# A helical minibinder against the coat protein of Peach associated luteovirus

The binder covered a long surface on the coat protein of Peach associated luteovirus, made up of several strands, the helical segments beside them and loops that include the C-terminal tail. Nothing was tested at the bench: the structures and all effects on binding were predicted by a model.

Target sequence: MPTKKGKGKGKKGKKNGKGRNSGANAKSVVVNVQSGGRGRTGRSAPGGNRVAGSGPGDHSNRFSFTVDDLHSASSGILKFGPNLSQYANFSNGILKSFHEYKITNLTVKYVSYASSTTSGAFAIEIDTSRKQTDLKSRIISFPVSKGFSRGFQARVLRGLLWHPTSEDQFWLVYKGNGKSTDIAGQFVISFNVNFQGPC

Starting binder, 82 residues: HLSKAEREREKRKARAIKKMKKAFKPAFQQEKDQMLRNLKKLAKGQGGSPDGPKVKAAYQEFKQEVAAGEKKLLRQFKRQLD

Co-folded model of the target and the binder:
């Protein structure tokens, strides 16, 4: 199954709200996943509502997966490479069809289902050392009650170099700062991959 | 026509392509299944029906995207075999 590169749908005119981001983030998730983020929603300026990640022309492949059932006490590590257990059919299937890969773009979206009064925040961090077992920085943080989206370019991901498909390229570490186990939202993760060396 | 050596090379390529397709199918199916769940959750969150025509239409478009991307990945794989 290929990377998503389709026509975006779900451009729904929602009125400007306040405080509550769940609806807007939900629309962004649908549009982003359906279109593959290739500028199908383009505005006047290049890269307006377009999701980066077309990368090197037509050779890039885009994939997506979710991390469900997040709450303010959730934490975890997404190991991009052969150890990506959250998308095992990618890491044990597609990835093993090649000798080398590089992930050139990553988009992390958080879709909130929480009430606007729900307290707590998540933080995320890219770990290129692939050794972090816990979050060390909260510079990239966002409320549990609101949507969030952050793109990471190849330079941040070690995505300028080819990696053996036997090794993780980078890790994404995330952690909430709360104590509630009430389901608050989910991640929708998408990323572009170049492959080399069929086997 | 192809020489004996060329026929053997084409057989090896055909086997590699078949093996690769088998490795790819579960990943694409998992992605489609996750998208359908996401679309249903989004519809419910917006006060709509998780089994309504908007969800069905969006899912059909997504399936077409997946099929197109699968062809793209297959093309890249074949090109690299040469």
């Amino acid at each position: 199954m290929p990377t998503k590169k389709g026509k975006g749908k779900g451009k729904k005119g929602k009125k400007n709200g306040k405080g509550r981001n769940s609806g807007a983030n939900a629309k962004s998730v649908v549009v982003n996943v359906q279109s593959g983020g290739r500028g199908r929603t383009g505005r006047s300026a290049p890269g307006g509502n377009r999701v980066a990640g077309s990368g090197p022309g037509d050779h890039s492949n885009r994939f997506s997966f979710t991390v469900d059932d997040l709450h303010s006490a959730s934490s975890g590590i997404l190991k991009f490479g052969p150890n990506l257990s959250q998308y095992a059919n990618f890491s044990n299937g597609i990835l093993k069809s090649f000798h080398e890969y590089k992930i050139t773009n990553l988009t992390v979206k958080y879709v909130s289902y929480a009430s606007s009064t729900t307290s707590g925040a998540f933080a995320i961090e890219i770990d290129t050392s692939r050794k972090q077992t816990d979050l060390k920085s909260r510079i990239i943080s966002f409320p549990v009650s609101k949507g969030f989206s952050r793109g990471f370019q190849a330079r941040v991901l070690r995505g300028l170099l080819w990696h053996p498909t036997s090794e993780d390229q980078f890790w994404l570490v995330y952690k909430g700062n709360g104590k509630s186990t009430d389901i608050a939202g989910q991640f929708v993760i998408s990323f572009n991959v170049n492959f080399q060396g069929p086997c | 026509h192809l020489s004996k050596a060329e026929r053997e090379r084409e057989k090896r390529k055909a086997r590699a392509i078949k093996k690769m397709k088998k490795a790819f199918k579960p990943a694409f199916q998992q992605e489609k299944d996750q998208m359908l769940r996401n679309l249903k959750k989004l519809a419910k969150g917006q006060g709509g029906s998780p089994d309504g025509p908007k969800v069905k239409a969006a899912y059909q478009e997504f399936k077409q995207e997946v099929a197109a991307g699968e062809k793209k990945l297959l093309r890249q794989f074949k090109r690299q075999l040469d």

The binder met the target with two helices joined by a loop. All edits were in the binder, and each mutant was compared with the reference, meaning the best design so far, initially the starting sequence.

## The middle of the two helices

A27Y gave a large predicted loss. Binder Ala27 had nestled against target Tyr87, Asn89 and Ile94, its backbone hydrogen-bonded to Tyr87. The mutant could not be placed reliably, probably because a ring did not fit where a methyl group had been.

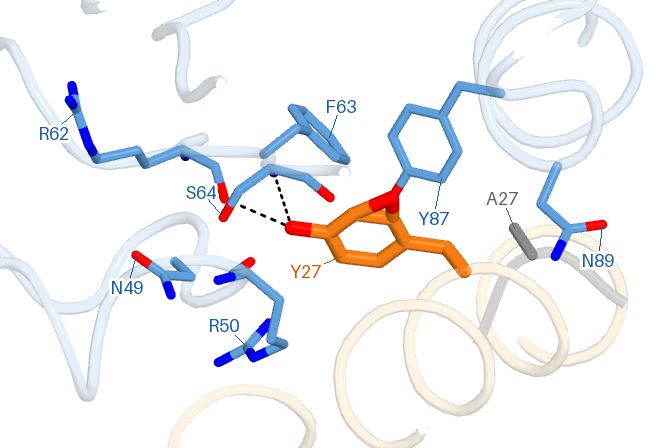
A27Y near target Tyr87 and Asn89, with the old side chain in gray, the new one in orange and target residues in blue. Dashes in these pictures mark polar contacts in a single prediction; the text counts only contacts that most of the models share.

With E31D, the design was expected to be a weaker binder. Binder Glu31 had hydrogen-bonded to target Tyr87 and to both the side chain and backbone of Ser64. Aspartate keeps the charge but may lack the reach, although no dependable binding geometry emerged to confirm this.

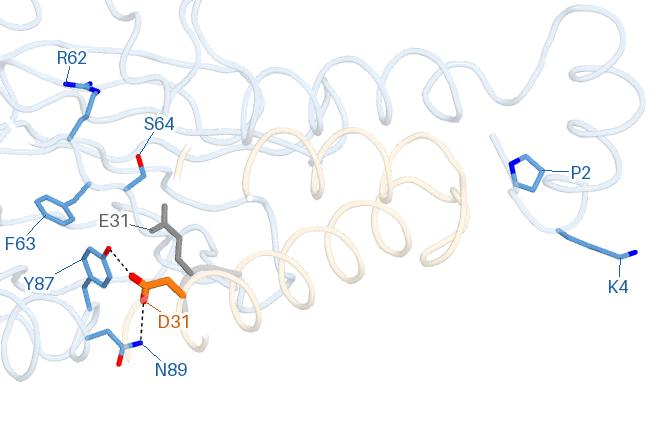
E31D beside target Phe63, Ser64 and Tyr87.

E65R brought a large predicted loss. Binder Glu65 had only grazed target Val33 and Ser35, and the mutant's placement was uncertain, so the contacts did not explain the result. Reversing a charge near the target's very basic N-terminal region was one possible cause.

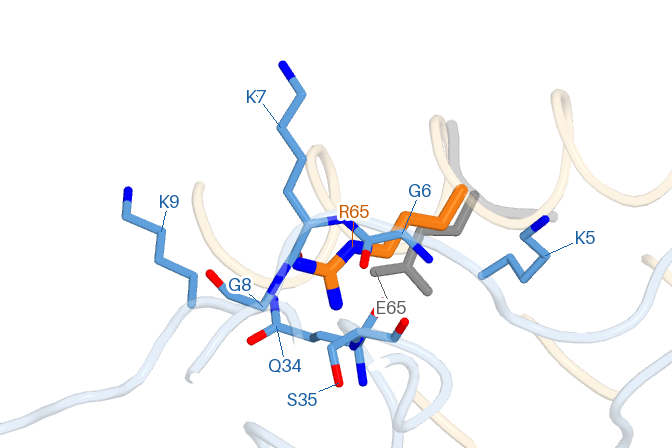
E65R laid onto the reference pose, with target Lys5, Lys7, Lys9 and Ser35.

## Around target Ile94 and Phe98

G48I/F77Y produced a large predicted gain and became the reference. Binder Tyr77 kept the phenylalanine's contacts with target Phe98 and Pro198 and added a hydrogen bond to the backbone of Cys199. Binder position 48, in the loop, had no consistent partner before or after. The binder also shifted, bringing its Glu31, Met35 and Leu42 against target Arg38, Gln34 and Val33, respectively. The new hydroxyl offered a plausible explanation, but neither edit was tried alone.

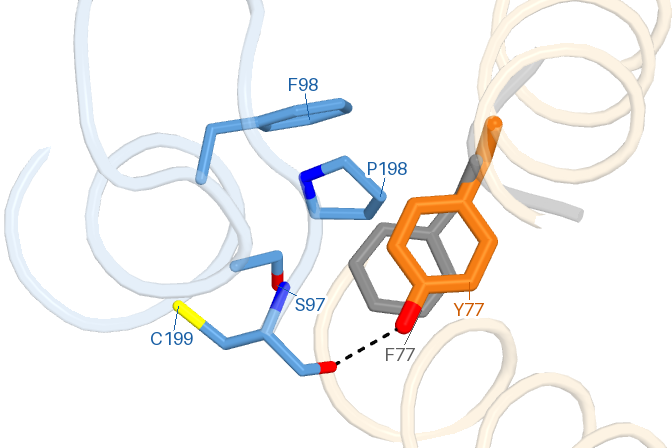
F77Y with target Phe98, Pro198 and Cys199.

F24D/K54I was expected to be a much weaker binder. Binder Phe24 had rested on target Ile94, Ser97 and Phe98, whereas binder Lys54 had no regular target contact. No reliable complex emerged, and the likelier cause was the cost of burying a carboxylate on a mostly nonpolar patch.

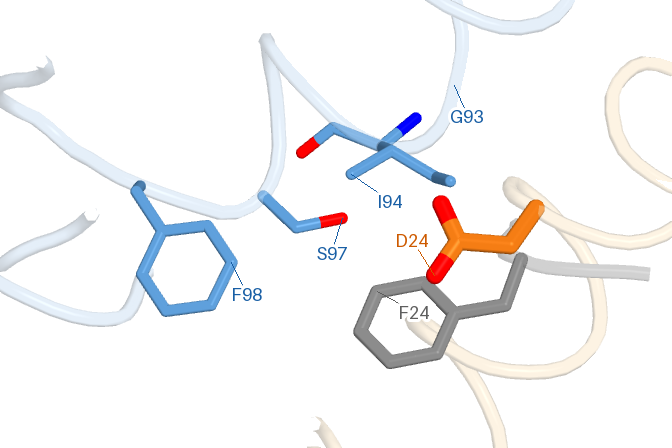
F24D laid onto the reference pose, beside target Ile94, Ser97 and Phe98.

F28Y left predicted binding about the same and was not kept. Either ring lay against target Phe63 and Ile94, and the hydroxyl found no hydrogen-bonding partner on the target.

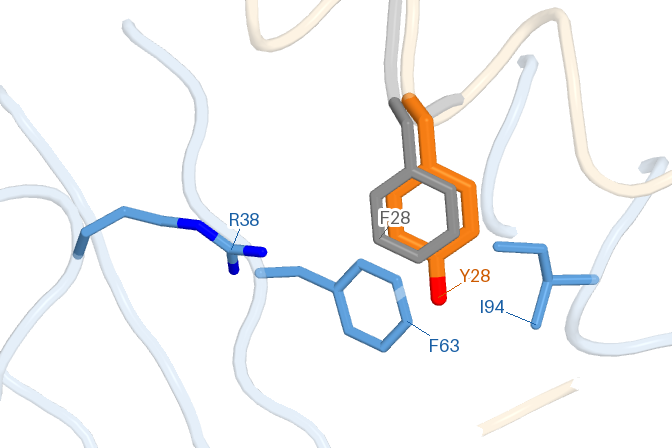
F28Y with target Phe63 and Ile94.

For Q80M the outcome was a predicted gain, and the edit was carried forward. Binder Gln80 had hydrogen-bonded to the backbone of target Phe195 and Gly197. Methionine gave up those bonds, stayed against target Pro198 and reached Phe98 and Gln196. Nonpolar packing apparently suited this site better, even though the salt bridge from binder Lys72 to target Asp58 also disappeared.

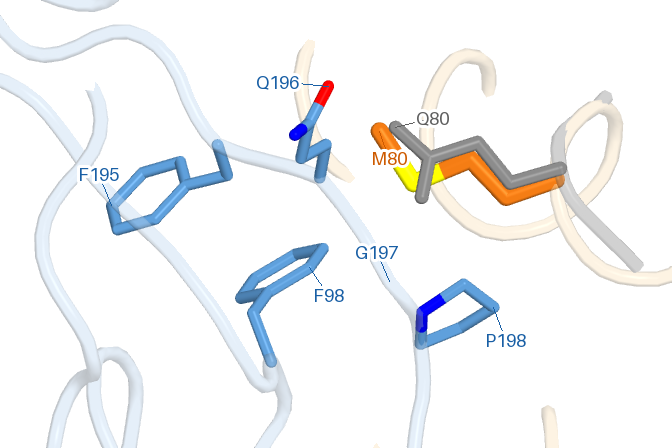
Q80M among target Phe98, Gln196 and Pro198.

## The end of helix 1 and the polar contacts

Q46M/A58Q led to a predicted loss. Binder residue 46 moved from target Val29 to Ala26, and binder Gln58 reached target Val30 where alanine had made no lasting contact. Contacts were also added elsewhere, so the interface offered no clear reason for the result.

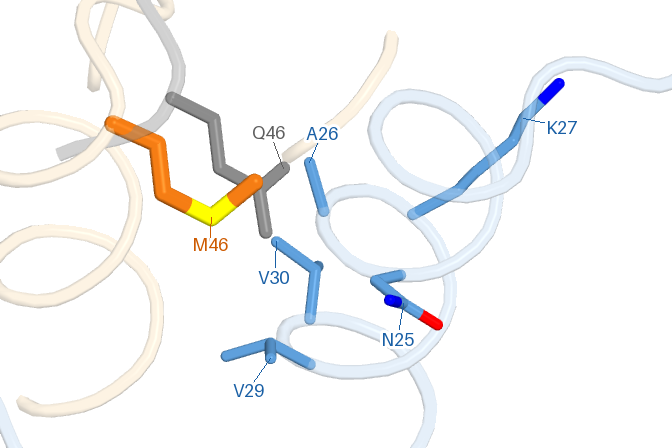
Q46M near target Ala26, Val29 and Val30.

G45H was expected to be a stronger binder and became the reference. Binder Gly45 had no persistent contact, but histidine lay against target Tyr113 and hydrogen-bonded to its backbone. Nearby, binder Lys41 left that tyrosine and gained a salt bridge to target Asp68. Replacing glycine may also have steadied the helix.

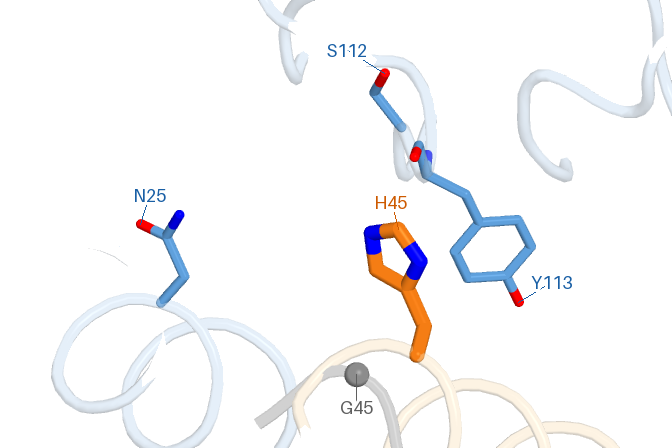
G45H beside target Ser112 and Tyr113.

Combining E31D/H45Y caused a large predicted loss. Binder Asp31 bonded to target Tyr87 and Asn89, but lacked glutamate's bonds to target Ser64 and its salt bridge to Arg38. Binder Tyr45 still touched target Tyr113, without the backbone bond, and the whole binder shifted. Both edits could have contributed, though E31D had already fared poorly alone.

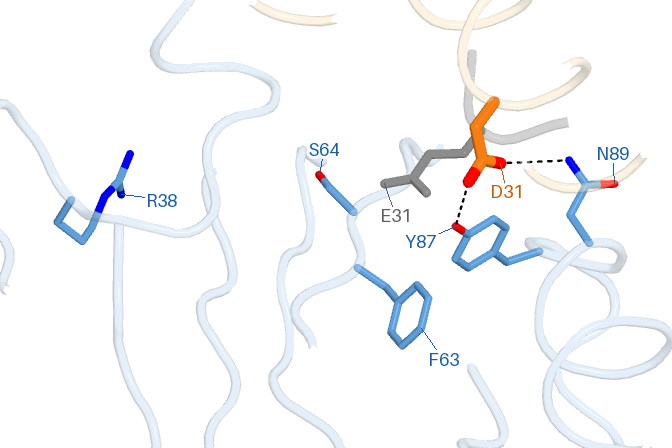
E31D with target Arg38, Ser64, Tyr87 and Asn89.

H45M/Q76E came out as a predicted loss. Binder Met45 likewise touched target Tyr113 without bonding to its backbone. On helix 2, binder Glu76 kept glutamine's hydrogen bond to target Asn61 but lost contact with His59. Placing an acid near target Asp58 may have been unfavorable, but the two effects could not be separated.

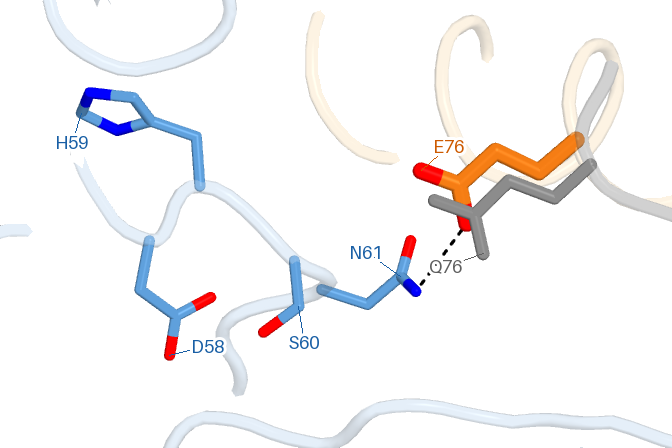
Q76E near target Asp58, His59 and Asn61.

P26N/Q30S was expected to bind much more weakly. Binder Pro26 and Gln30 had both pressed against target Asn89 and hydrogen-bonded to it, the proline through its backbone, while the glutamine also lay on target Tyr87. Their replacements only skimmed this surface, suggesting that being polar was no substitute for the original shape and reach.

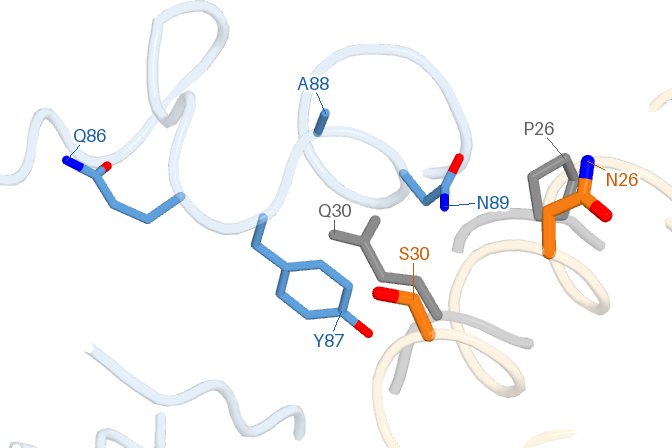
P26N/Q30S beside target Tyr87 and Asn89.

## Along the binding face of both helices

A23L/F62P made no appreciable difference to predicted binding and was set aside. Binder Leu23 touched target Gly93 as alanine had, while binder residue 62 exchanged target Arg38 for Gln34. Proline usually disturbs a helix, and the contacts did not show why the pair was tolerated.

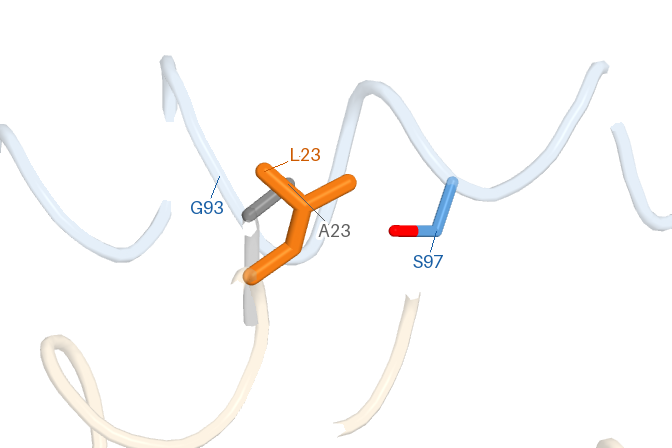
A23L with target Gly93 and Ser97.

Q30A/L42K resulted in a large predicted loss. Binder Ala30 could not make glutamine's hydrogen bonds to target Asn89. Binder Leu42 had sat among target Val29, Val33, Val111 and Tyr113, whereas lysine held no stable contact and the binder moved. A charge probably suited that greasy cluster badly, although shortening residue 30 may have mattered too.

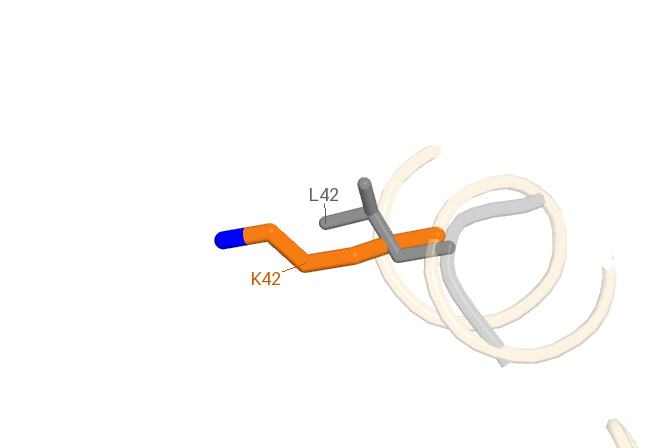
L42K with the old binder laid onto the new pose and no target residue near enough to be drawn.

K41R was essentially neutral for predicted binding, so lysine stayed. Binder Lys41 had formed salt bridges with target Asp68 and Asp69. Arginine kept the latter, leaned on target Tyr113 and hydrogen-bonded to Gln186, apparently an even trade.

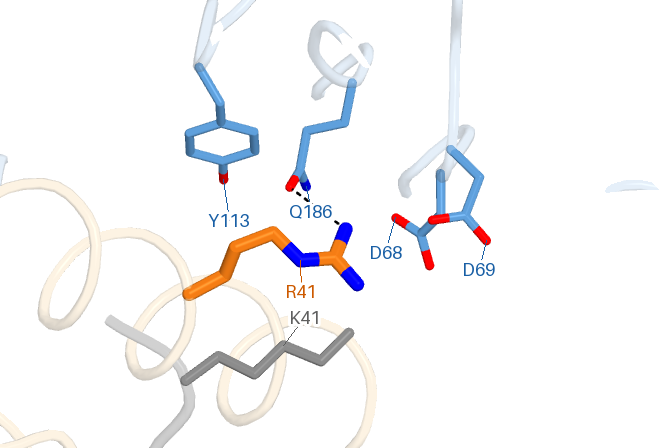
K41R among target Asp68, Asp69, Tyr113 and Gln186.

With E61R/V66F came a large predicted loss. Binder Glu61 had hydrogen-bonded to target Gln34, and binder Val66 had rested against target Arg38. Neither replacement did more than brush the target, and binder Phe28 lost contact with target Phe63. As with E65R, an acid on helix 2 had become arginine, though here the bulk of phenylalanine could also have been responsible.

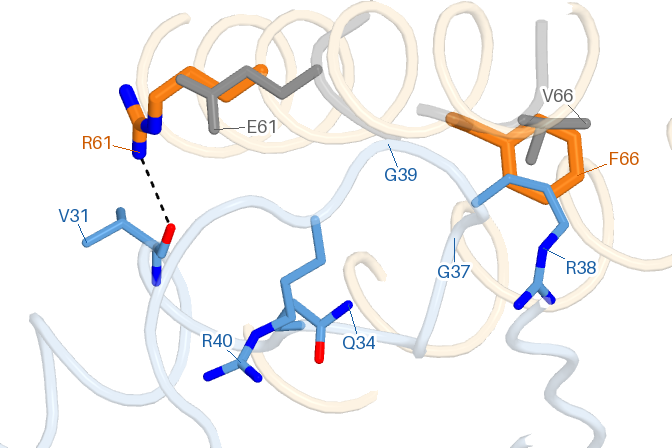
E61R/V66F near target Val31, Gln34 and Arg38.

Q46N left expected binding much as it was and was not retained. Binder Gln46 had touched target Asn25, Ala26 and Val29. The shorter amide kept only Val29, suggesting that the other contacts contributed little.

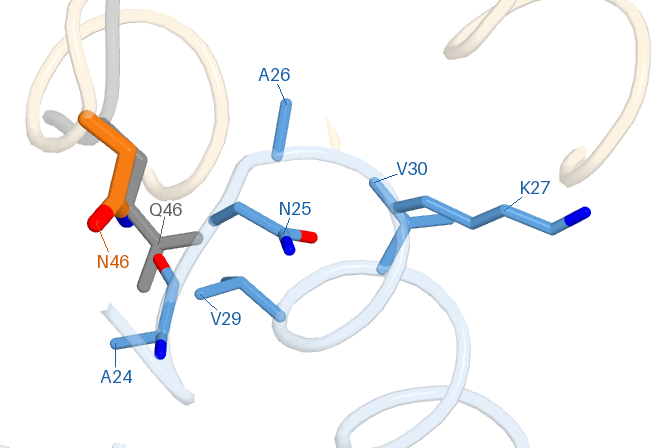
Q46N beside target Asn25, Ala26 and Val29.

F24M/N38A yielded a predicted gain and became the reference. Binder Met24 stayed on target Ile94 but gave up Ser97 and Phe98, and binder Met20 gained contact with that phenylalanine. Binder Asn38 had hydrogen-bonded to target Thr66 and touched Gln186, whereas alanine scarcely reached either. These direct contacts did not explain the gain. Repacking of the methionines or alanine's preference for helices might have, but neither edit was isolated.

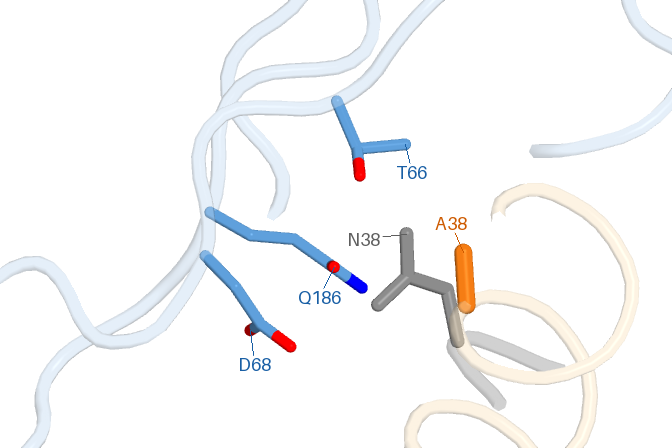
N38A with target Thr66, Asp68 and Gln186.

## The interface as a whole

The best design carried F24M/N38A/G45H/G48I/F77Y/Q80M. It was expected to be a much stronger binder than the start, and its interface was modelled with confidence.

Final sequence: HLSKAEREREKRKARAIKKMKKAMKPAFQQEKDQMLRALKKLAKHQGISPDGPKVKAAYQEFKQEVAAGEKKLLRQYKRMLD

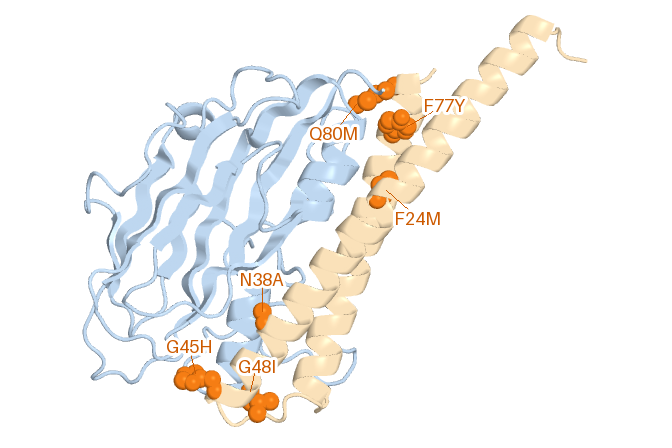
The final complex, with the target in pale blue, the binder in pale orange and side chains that differ from the start as orange spheres.

The predictions favored a polar center with nonpolar packing on either side. In the center, that meant a small residue at binder position 27, glutamate at 31 to reach target Ser64, and binder Pro26 and Gln30 around target Asn89. Either phenylalanine or tyrosine served at binder position 28.

On one side, target Ile94, Phe98 and Pro198 were best covered by hydrophobic binder residues at 20, 24 and 73, methionine at 80, and a tyrosine at 77 that could also bond to the target backbone. On the other, the favored binder had Leu42 among the target's valines, His45 against target Tyr113, and a positive charge at 41 facing target Asp68 and Asp69. Of the retained edits, only Q80M and G45H showed a predicted gain on their own.

The predictions argued against a bulky ring at binder position 27, a shorter acid at 31 and arginine at 65. Less directly, because the edits came in pairs, they also discouraged charges at 24 and 42, short side chains at 30, replacing the histidine at 45, and arginine at 61.